# Side-chain replacements in a minibinder against an SmpA/OmlA lipoprotein

The target is a lipoprotein SmpA/OmlA domain-containing protein from Alphaproteobacteria, possibly just one domain of it.

Target sequence: MKPMKIMLACGLLAFTAACETIPFEERAKAYEDQMTQRFVGKSADELVLAFGPPQSSYKLTDGRDVLQYEQKRTSTQGGESYTSFREVIRFRTETDAAGNVRTVQYNESVPVTNSSPIYTVNQNCIRRFVVASDKKVESFRWEGNACFR

Starting binder, 79 residues: SPLYEFYLRLLSIEEIESDEEAEDLREEAHQAMHESIRQVRQKGYSEDEAQYYINEYQRQYNKMRSMIVRMREENRARQ

Co-folded model of the target and the binder:
Amino acid sequence: MKPMKIMLACGLLAFTAACETIPFEERAKAYEDQMTQRFVGKSADELVLAFGPPQSSYKLTDGRDVLQYEQKRTSTQGGESYTSFREVIRFRTETDAAGNVRTVQYNESVPVTNSSPIYTVNQNCIRRFVVASDKKVESFRWEGNACFR
Amino acid sequence: SPLYEFYLRLLSIEEIESDEEAEDLREEAHQAMHESIRQVRQKGYSEDEAQYYINEYQRQYNKMRSMIVRMREENRARQ
């Protein structure tokens, strides 16, 4: 029970140094280095094998190609339903054995359905590769908020 | 960050014993998320860099909301 609660909540954040100590710039540099090491100087065929065909391409007048890969994800989060209970005051009429009528107050526990707020998450990553006329990747550039985590 | 500080306190809570307590905790988590986002927006980051942190804080907040809901439901089931 208790270990599961810790693991289910931000348990992946037990070493929250990653959340607060790894700035965007350091992750970005690592990403640039990784992508450069993997693809720059290699055949453009490796891009297609890794990512499939590009979403767009453009041939420059000097014979180079610009290949662009785009990943965009818009999702709706929240809206989870949960039940809570509140007490309401109710009244009923009771008749005793002598025929006397009285009003009796009692509490009733009534379920209430709730939902969490809805919000939109927008994630994007654009990756551009310049491919030389000899079909080798010459350079890599990226932009967006979600190319790395 | 303010959201991380809230998370540490949430981990110290053994039981959530009322719906009112659960709602207070959810509101507090929400406010901590917004304070964390506000601080990011004041640091002069680029739009992409700021959104990177905002996405992480929103993810953390969602997990905390789910944790609070589950803790309350488990306590109710034991009653």

The site includes the target's partly helical N-terminal stretch around Phe24, strands carrying Gln77, Glu80, Tyr82, Tyr119 and Val121, and the C-terminal segment from Glu143 to Arg149. The binder has three helices. Nothing here is measured; all structures and effects are predicted.

Each variant is made from the best design so far, called the parent sequence, and compared with it.

## Variant 1: Glu49Asp and Arg76His

Both positions lie in binder helix 3. Glu49 rests against target Phe24, near the like-charged Glu25, while Arg76 touches target Phe85.

Predicted affinity is lower, and the parent sequence stays. The variant cannot be placed reliably on the target, so its contacts are unknown. Shorter side chains may reach the two rings less well, but either replacement could be responsible.

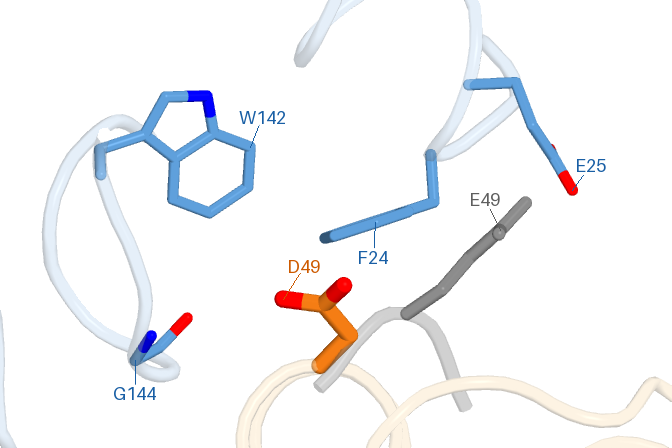
Glu49Asp beside target Phe24, Glu25 and Trp142, with the old side chain gray, the new one orange and target residues blue. Throughout, dashed lines are the polar contacts of just the one model drawn; the discussion ignores those that don't recur across predictions.

## Variant 2: Ser1Asn and Asp48Leu

Ser1, at the binder's N-terminus, only grazes target Glu20. Asp48 in helix 3 touches target Gly144 and hydrogen-bonds to its backbone.

The pair leaves predicted affinity about the same and is not kept. Asn1 has no lasting contact, while Leu48 lies against target Phe24, Trp142, Gly144 and Asn145. The binder moves, gaining contacts with target Phe15 and Arg27 but losing others, including a hydrogen bond to the Phe85 backbone. These gains and losses may cancel.

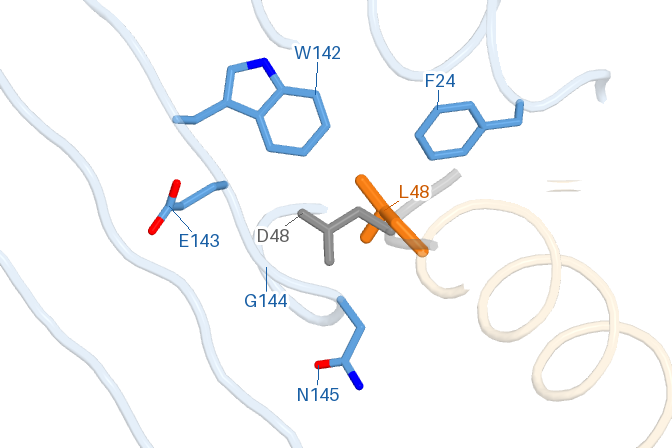
Asp48Leu among target Phe24, Trp142, Gly144 and Asn145.

## Variant 3: Asp48Lys and Tyr52Arg

Binder Asp48 bonds to the backbone of target Gly144. One turn along helix 3, Tyr52 sits against target Phe24 and Phe148.

This variant is expected to be a weaker binder and is set aside. No dependable bound arrangement emerges. A charged arginine plausibly suits the two phenylalanines less well than a tyrosine ring does, although the lysine could also contribute.

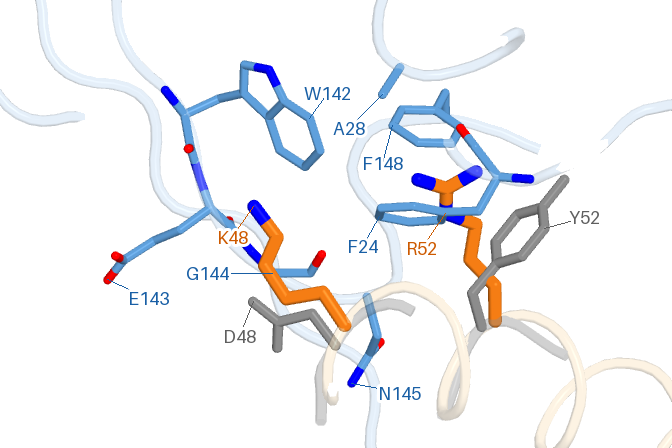
Tyr52Arg and Asp48Lys, overlaid on the parent sequence's pose, with target Phe24, Gly144 and Phe148.

## Variant 4: Asp19His and Tyr52Thr

Asp19 in binder helix 2 touches target Ser84 and hydrogen-bonds to the backbone of Phe85. Binder Tyr52 contacts target Phe24 and Phe148.

Together the replacements are expected to reduce affinity, so neither is kept. The modelled complex is too uncertain to read. Threonine is probably too small to cover both target rings, which would fit a need for tyrosine's broad face, but the loss of Asp19 is another possible cause.

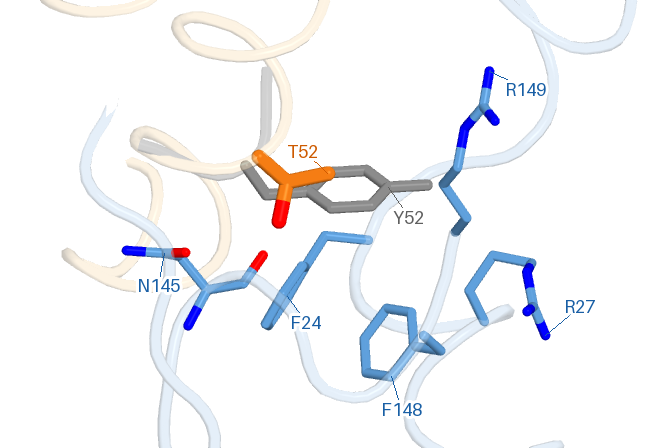
Tyr52Thr, overlaid on the parent sequence's pose, with target Phe24, Arg27 and Phe148.

## Variant 5: Glu14Trp

Glu14, in the loop after binder helix 1, forms a salt bridge with target Lys2, and its backbone hydrogen-bonds to target Lys5.

Predicted affinity hardly changes, and the parent sequence stands. Trp14 finds no consistent partner. The binder resettles, picking up contacts with target Phe15, Thr16 and Cys19 while its Glu74 loses a salt bridge to target Lys5. The charge pairs with these lysines therefore seem dispensable, or at least replaceable.

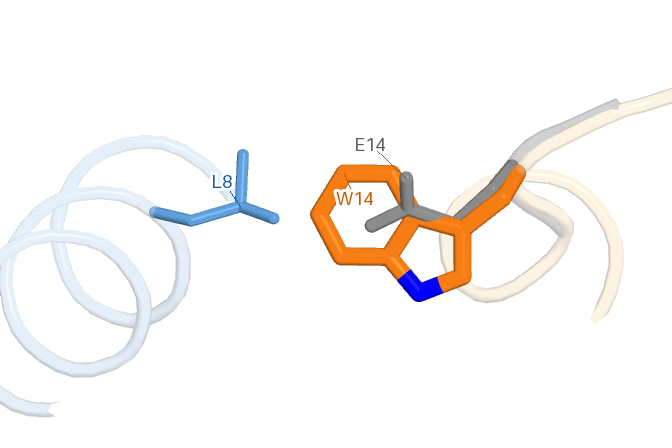
Glu14Trp near target Leu8, with the old binder overlaid on the new pose.

## Variant 6: Glu14Tyr and Glu49Phe

Two binder glutamates become aromatic: Glu14, which pairs with target Lys2, and Glu49, which lies against target Phe24 near Glu25.

The result is expected to be a weaker binder and is dropped. Its position on the target is unresolved, so contacts offer no explanation. Since position 14 tolerates tryptophan, suspicion leans toward Phe49, though that replacement is not tested alone.

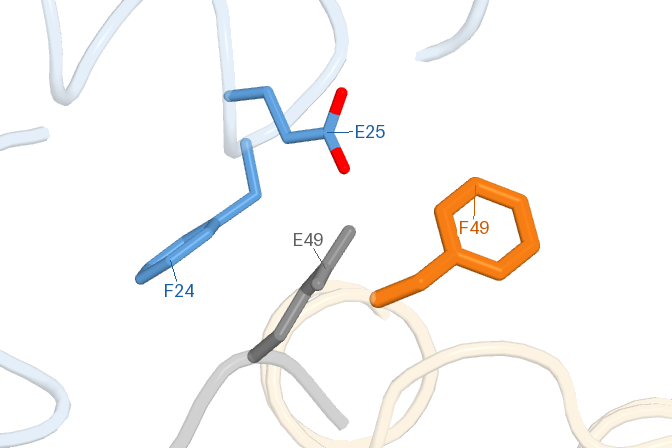
Glu49Phe, overlaid on the parent sequence's pose, with target Phe24 and Glu25.

## Variant 7: Gln51Leu

Gln51 in binder helix 3 touches Asn145 in the target's C-terminal loop.

No real change in affinity is expected, and Gln51 stays. Leucine touches the same asparagine, suggesting that this contact needs no amide on the binder. The binder repositions, and its new contacts with target Phe15 and Cys19 may offset lost hydrogen bonds to the Phe85 and Gly144 backbones.

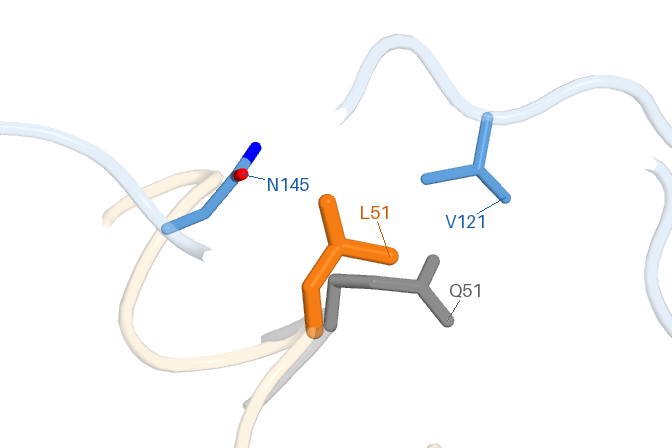
Gln51Leu with target Val121 and Asn145, the old binder overlaid on the new pose.

## Variant 8: Glu49Tyr and Met67Asn

In binder helix 3, Glu49 neighbours target Phe24 and Glu25, while Met67 makes a nonpolar contact with target Ala9.

Predicted affinity is lower than that of the parent sequence, which is retained. There is no trustworthy bound model to inspect. Aspartate, phenylalanine and tyrosine at position 49 all accompany a decline, so glutamate may fit best despite the nearby negative charge. Each comes with a second replacement, however, and here losing the methionine could matter.

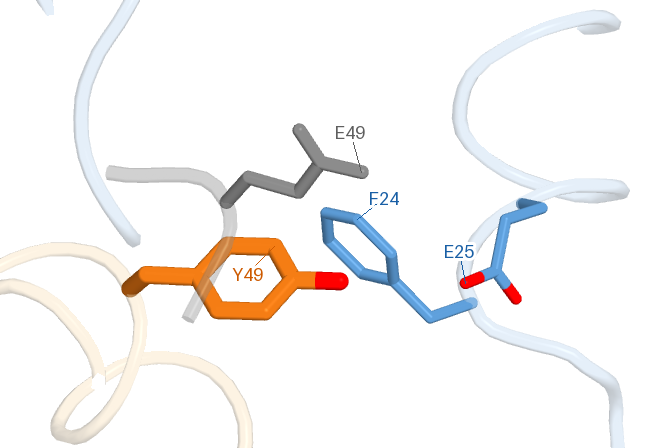
Glu49Tyr next to target Phe24 and Glu25.

## Variant 9: Arg65His

Arg65, in the later part of binder helix 3, leans on target Ser116.

Predicted affinity is much higher, and His65 enters the parent sequence. Histidine keeps the Ser116 contact and adds target Tyr82. Elsewhere, binder Gln60 reaches target Cys19 and binder Ser66 hydrogen-bonds to target Glu80, while the salt bridge to target Lys5 is lost. A compact ring probably fits beside Tyr82 better than a long, flexible arginine, letting the helix settle against the strands.

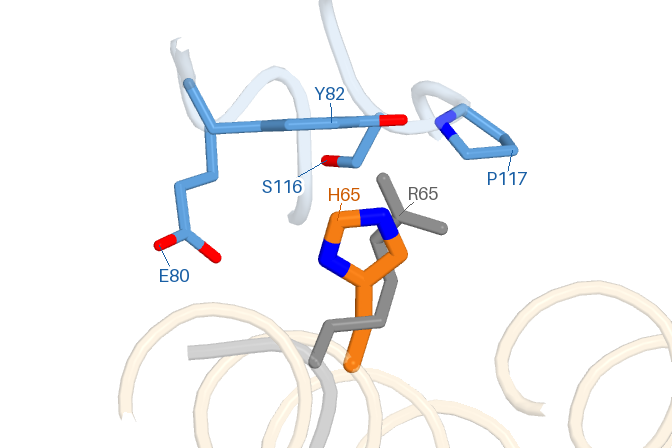
Arg65His with target Glu80, Tyr82, Ser116 and Pro117.

## Variant 10: Met33Leu

Met33 in binder helix 2 lies against target Tyr119.

The variant is expected to bind about as well as the parent sequence and is not adopted. Leu33 makes no persistent contact with the target, which suggests that the methionine contributes little.

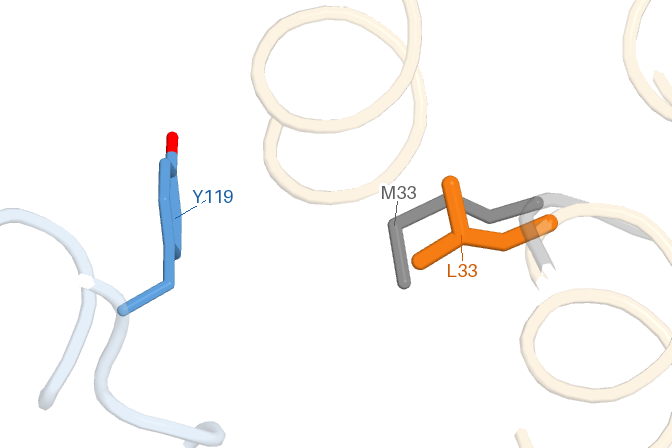
Met33Leu near target Tyr119.

## Variant 11: Gln58Ile

Gln58, midway along binder helix 3, also touches target Tyr119.

This replacement is expected to enhance affinity and is carried forward. Ile58 retains Tyr119 and also meets target Gln77 and Val121. A branched hydrocarbon likely covers the tyrosine and valine more favorably than a polar amide, which is costly to remove from water.

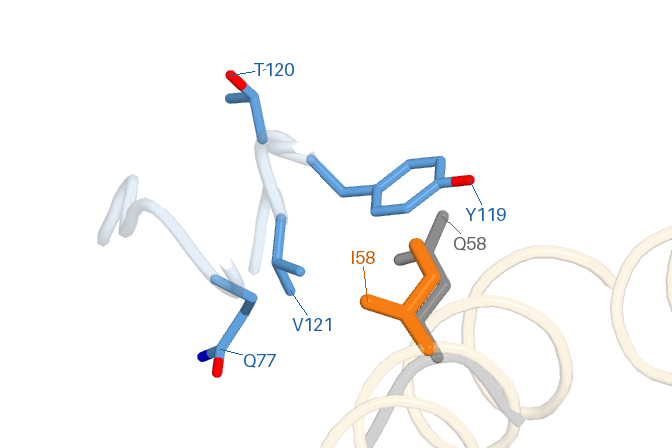
Gln58Ile with target Gln77, Tyr119 and Val121.

## Variant 12: Tyr7Phe and Arg26Leu

In the current parent sequence, Tyr7 of helix 1 contacts target Phe15 and Cys19. Arg26 of helix 2 lies against target Tyr82 and hydrogen-bonds to it.

Predicted affinity is essentially level, so both original residues stay. Phe7 has no stable partner, and Leu26 touches Tyr82 without the hydrogen bond. As the binder shifts, its Glu23 bonds to that tyrosine and its Tyr61 meets target Pro117. These gains may balance a lost hydrogen bond from binder His65 to target Glu80 and the approach of binder Lys63 to the like-charged target Arg149.

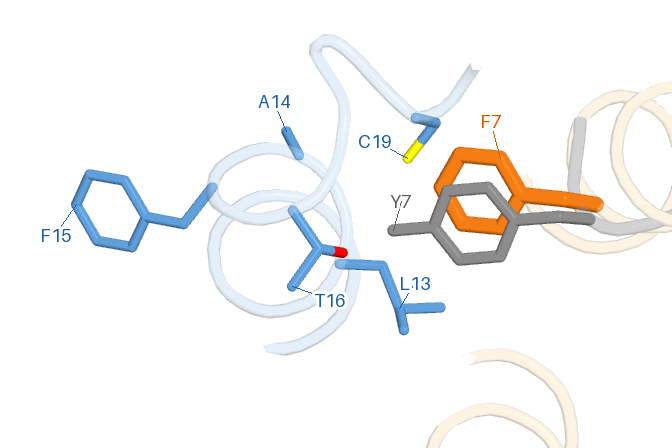
Tyr7Phe with target Leu13, Phe15 and Cys19.

## Variant 13: Met33Leu and Arg59Phe

Binder Met33 touches target Tyr119, while Arg59 in helix 3 holds its positive charge close to target Arg149.

The variant is expected to be a stronger binder, and both replacements join the parent sequence. Leu33 contacts Tyr119 this time, Phe59 lies against target Gln77, Val121 and Arg149, and binder Tyr52 gains target Thr21. Met33Leu alone makes little difference in variant 10, so position 59 is the likelier source, probably by exchanging charge repulsion for nonpolar contact.

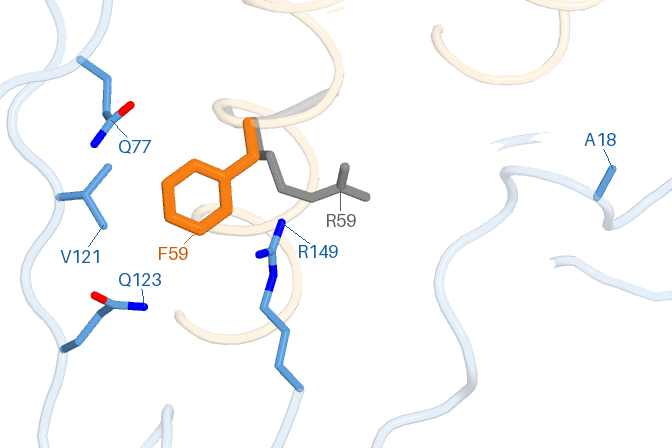
Arg59Phe with target Gln77, Val121 and Arg149.

## Variant 14: Asp48Glu

Binder Asp48 now touches target Gly144 and Asn145, still hydrogen-bonding to the glycine backbone.

The longer acid has little effect on predicted affinity and is not kept. Glu48 preserves the hydrogen bond and reaches target Glu143, where like-charge repulsion may cancel the benefit of the contact. With leucine also tolerated, this position appears fairly permissive.

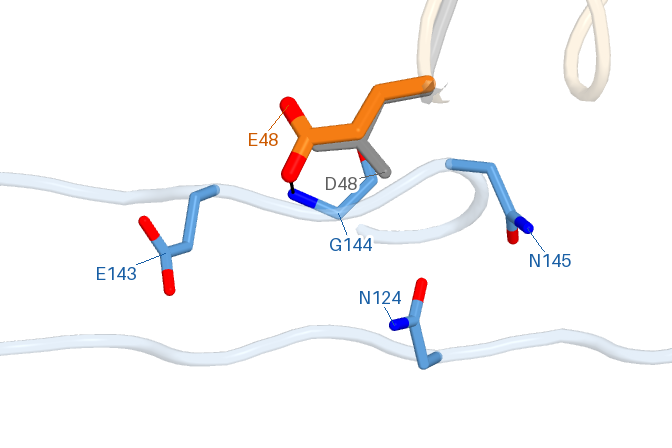
Asp48Glu beside target Glu143, Gly144 and Asn145.

## Variant 15: Tyr61Phe and Ser66Arg

On binder helix 3, Tyr61 contacts target Tyr119 and Ser66 hydrogen-bonds to target Glu80.

Predicted affinity is higher, making this the new parent sequence. Phe61 covers target Pro117 as well as Tyr119, Arg66 forms a salt bridge with Glu80, and binder Asn62 gains a hydrogen bond to target Gln77. Both the less polar ring and the complementary charge could help, and their shares cannot be separated.

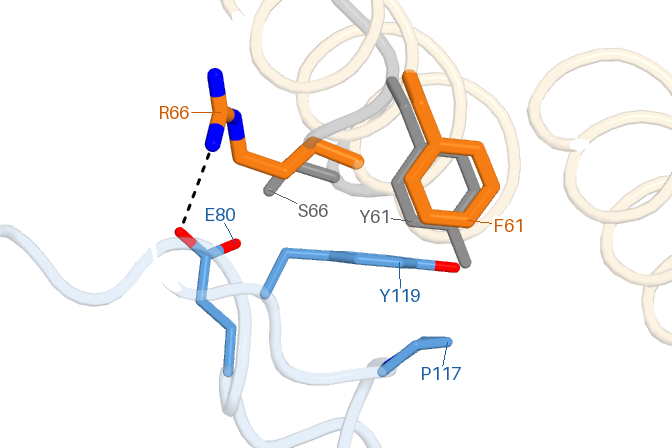
Tyr61Phe and Ser66Arg with target Glu80, Pro117 and Tyr119.

## Variant 16: Phe59Val

In this parent sequence, Phe59 of helix 3 rests against target Gln77 and Val121.

Expected affinity is about the same, and phenylalanine stays. Val59 touches only Gln77. The binder adjusts, making new contacts with target Leu12, Phe15 and Glu20 while its Tyr53 leaves target Pro23. The tolerance for valine suggests that removing arginine's charge matters more here than supplying a ring.

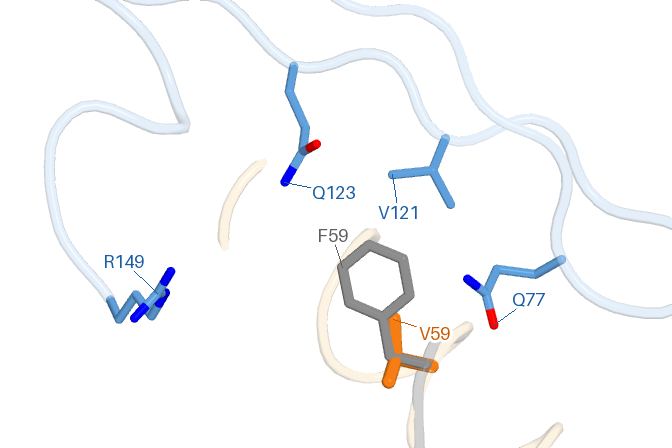
Phe59Val with target Gln77, Val121 and Arg149.

## The best design and what the target wants

Variant 15 is the best overall, with a confidently modelled interface and much higher predicted affinity than the start. It carries Met33Leu, Gln58Ile, Arg59Phe, Tyr61Phe, Arg65His and Ser66Arg.

Final sequence: SPLYEFYLRLLSIEEIESDEEAEDLREEAHQALHESIRQVRQKGYSEDEAQYYINEYIFQFNKMHRMIVRMREENRARQ

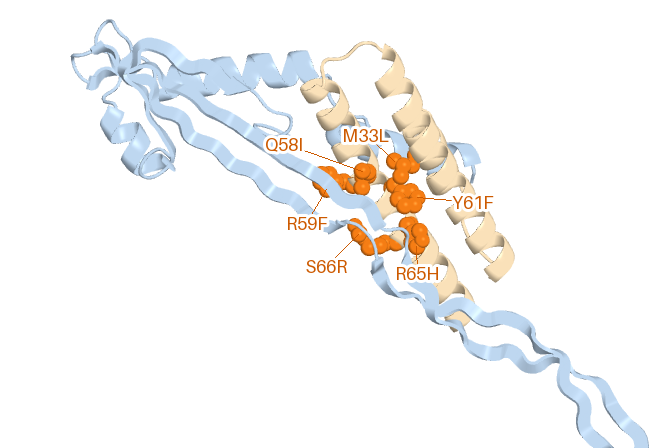
The whole final complex, with the target pale blue, the binder pale orange and side chains that differ from the start as orange spheres.

The predictions favor an interface carried mainly by binder helix 3. The clearest preferences are histidine at 65, against target Tyr82 and Ser116, and a branched nonpolar residue at 58, over target Tyr119 and Val121. Near target Arg149, position 59 appears to suit a nonpolar side chain, either phenylalanine or valine. Phenylalanine at 61 and arginine at 66, the latter facing target Glu80, are favored as a pair. Helix 2 adds support, with Asp19, Arg26 and His34 hydrogen-bonding to the target's Phe85 backbone, Tyr82 and Tyr119, respectively.

The predictions also favor keeping binder Glu49 and the aromatic Tyr52 against target Phe24, although that evidence comes entirely from paired replacements. Binder positions 14, 33, 48 and 51 allow some variation without evident gain. The things to avoid are arginine at 65, a positive charge at 59 and, more tentatively, a small or charged residue at 52.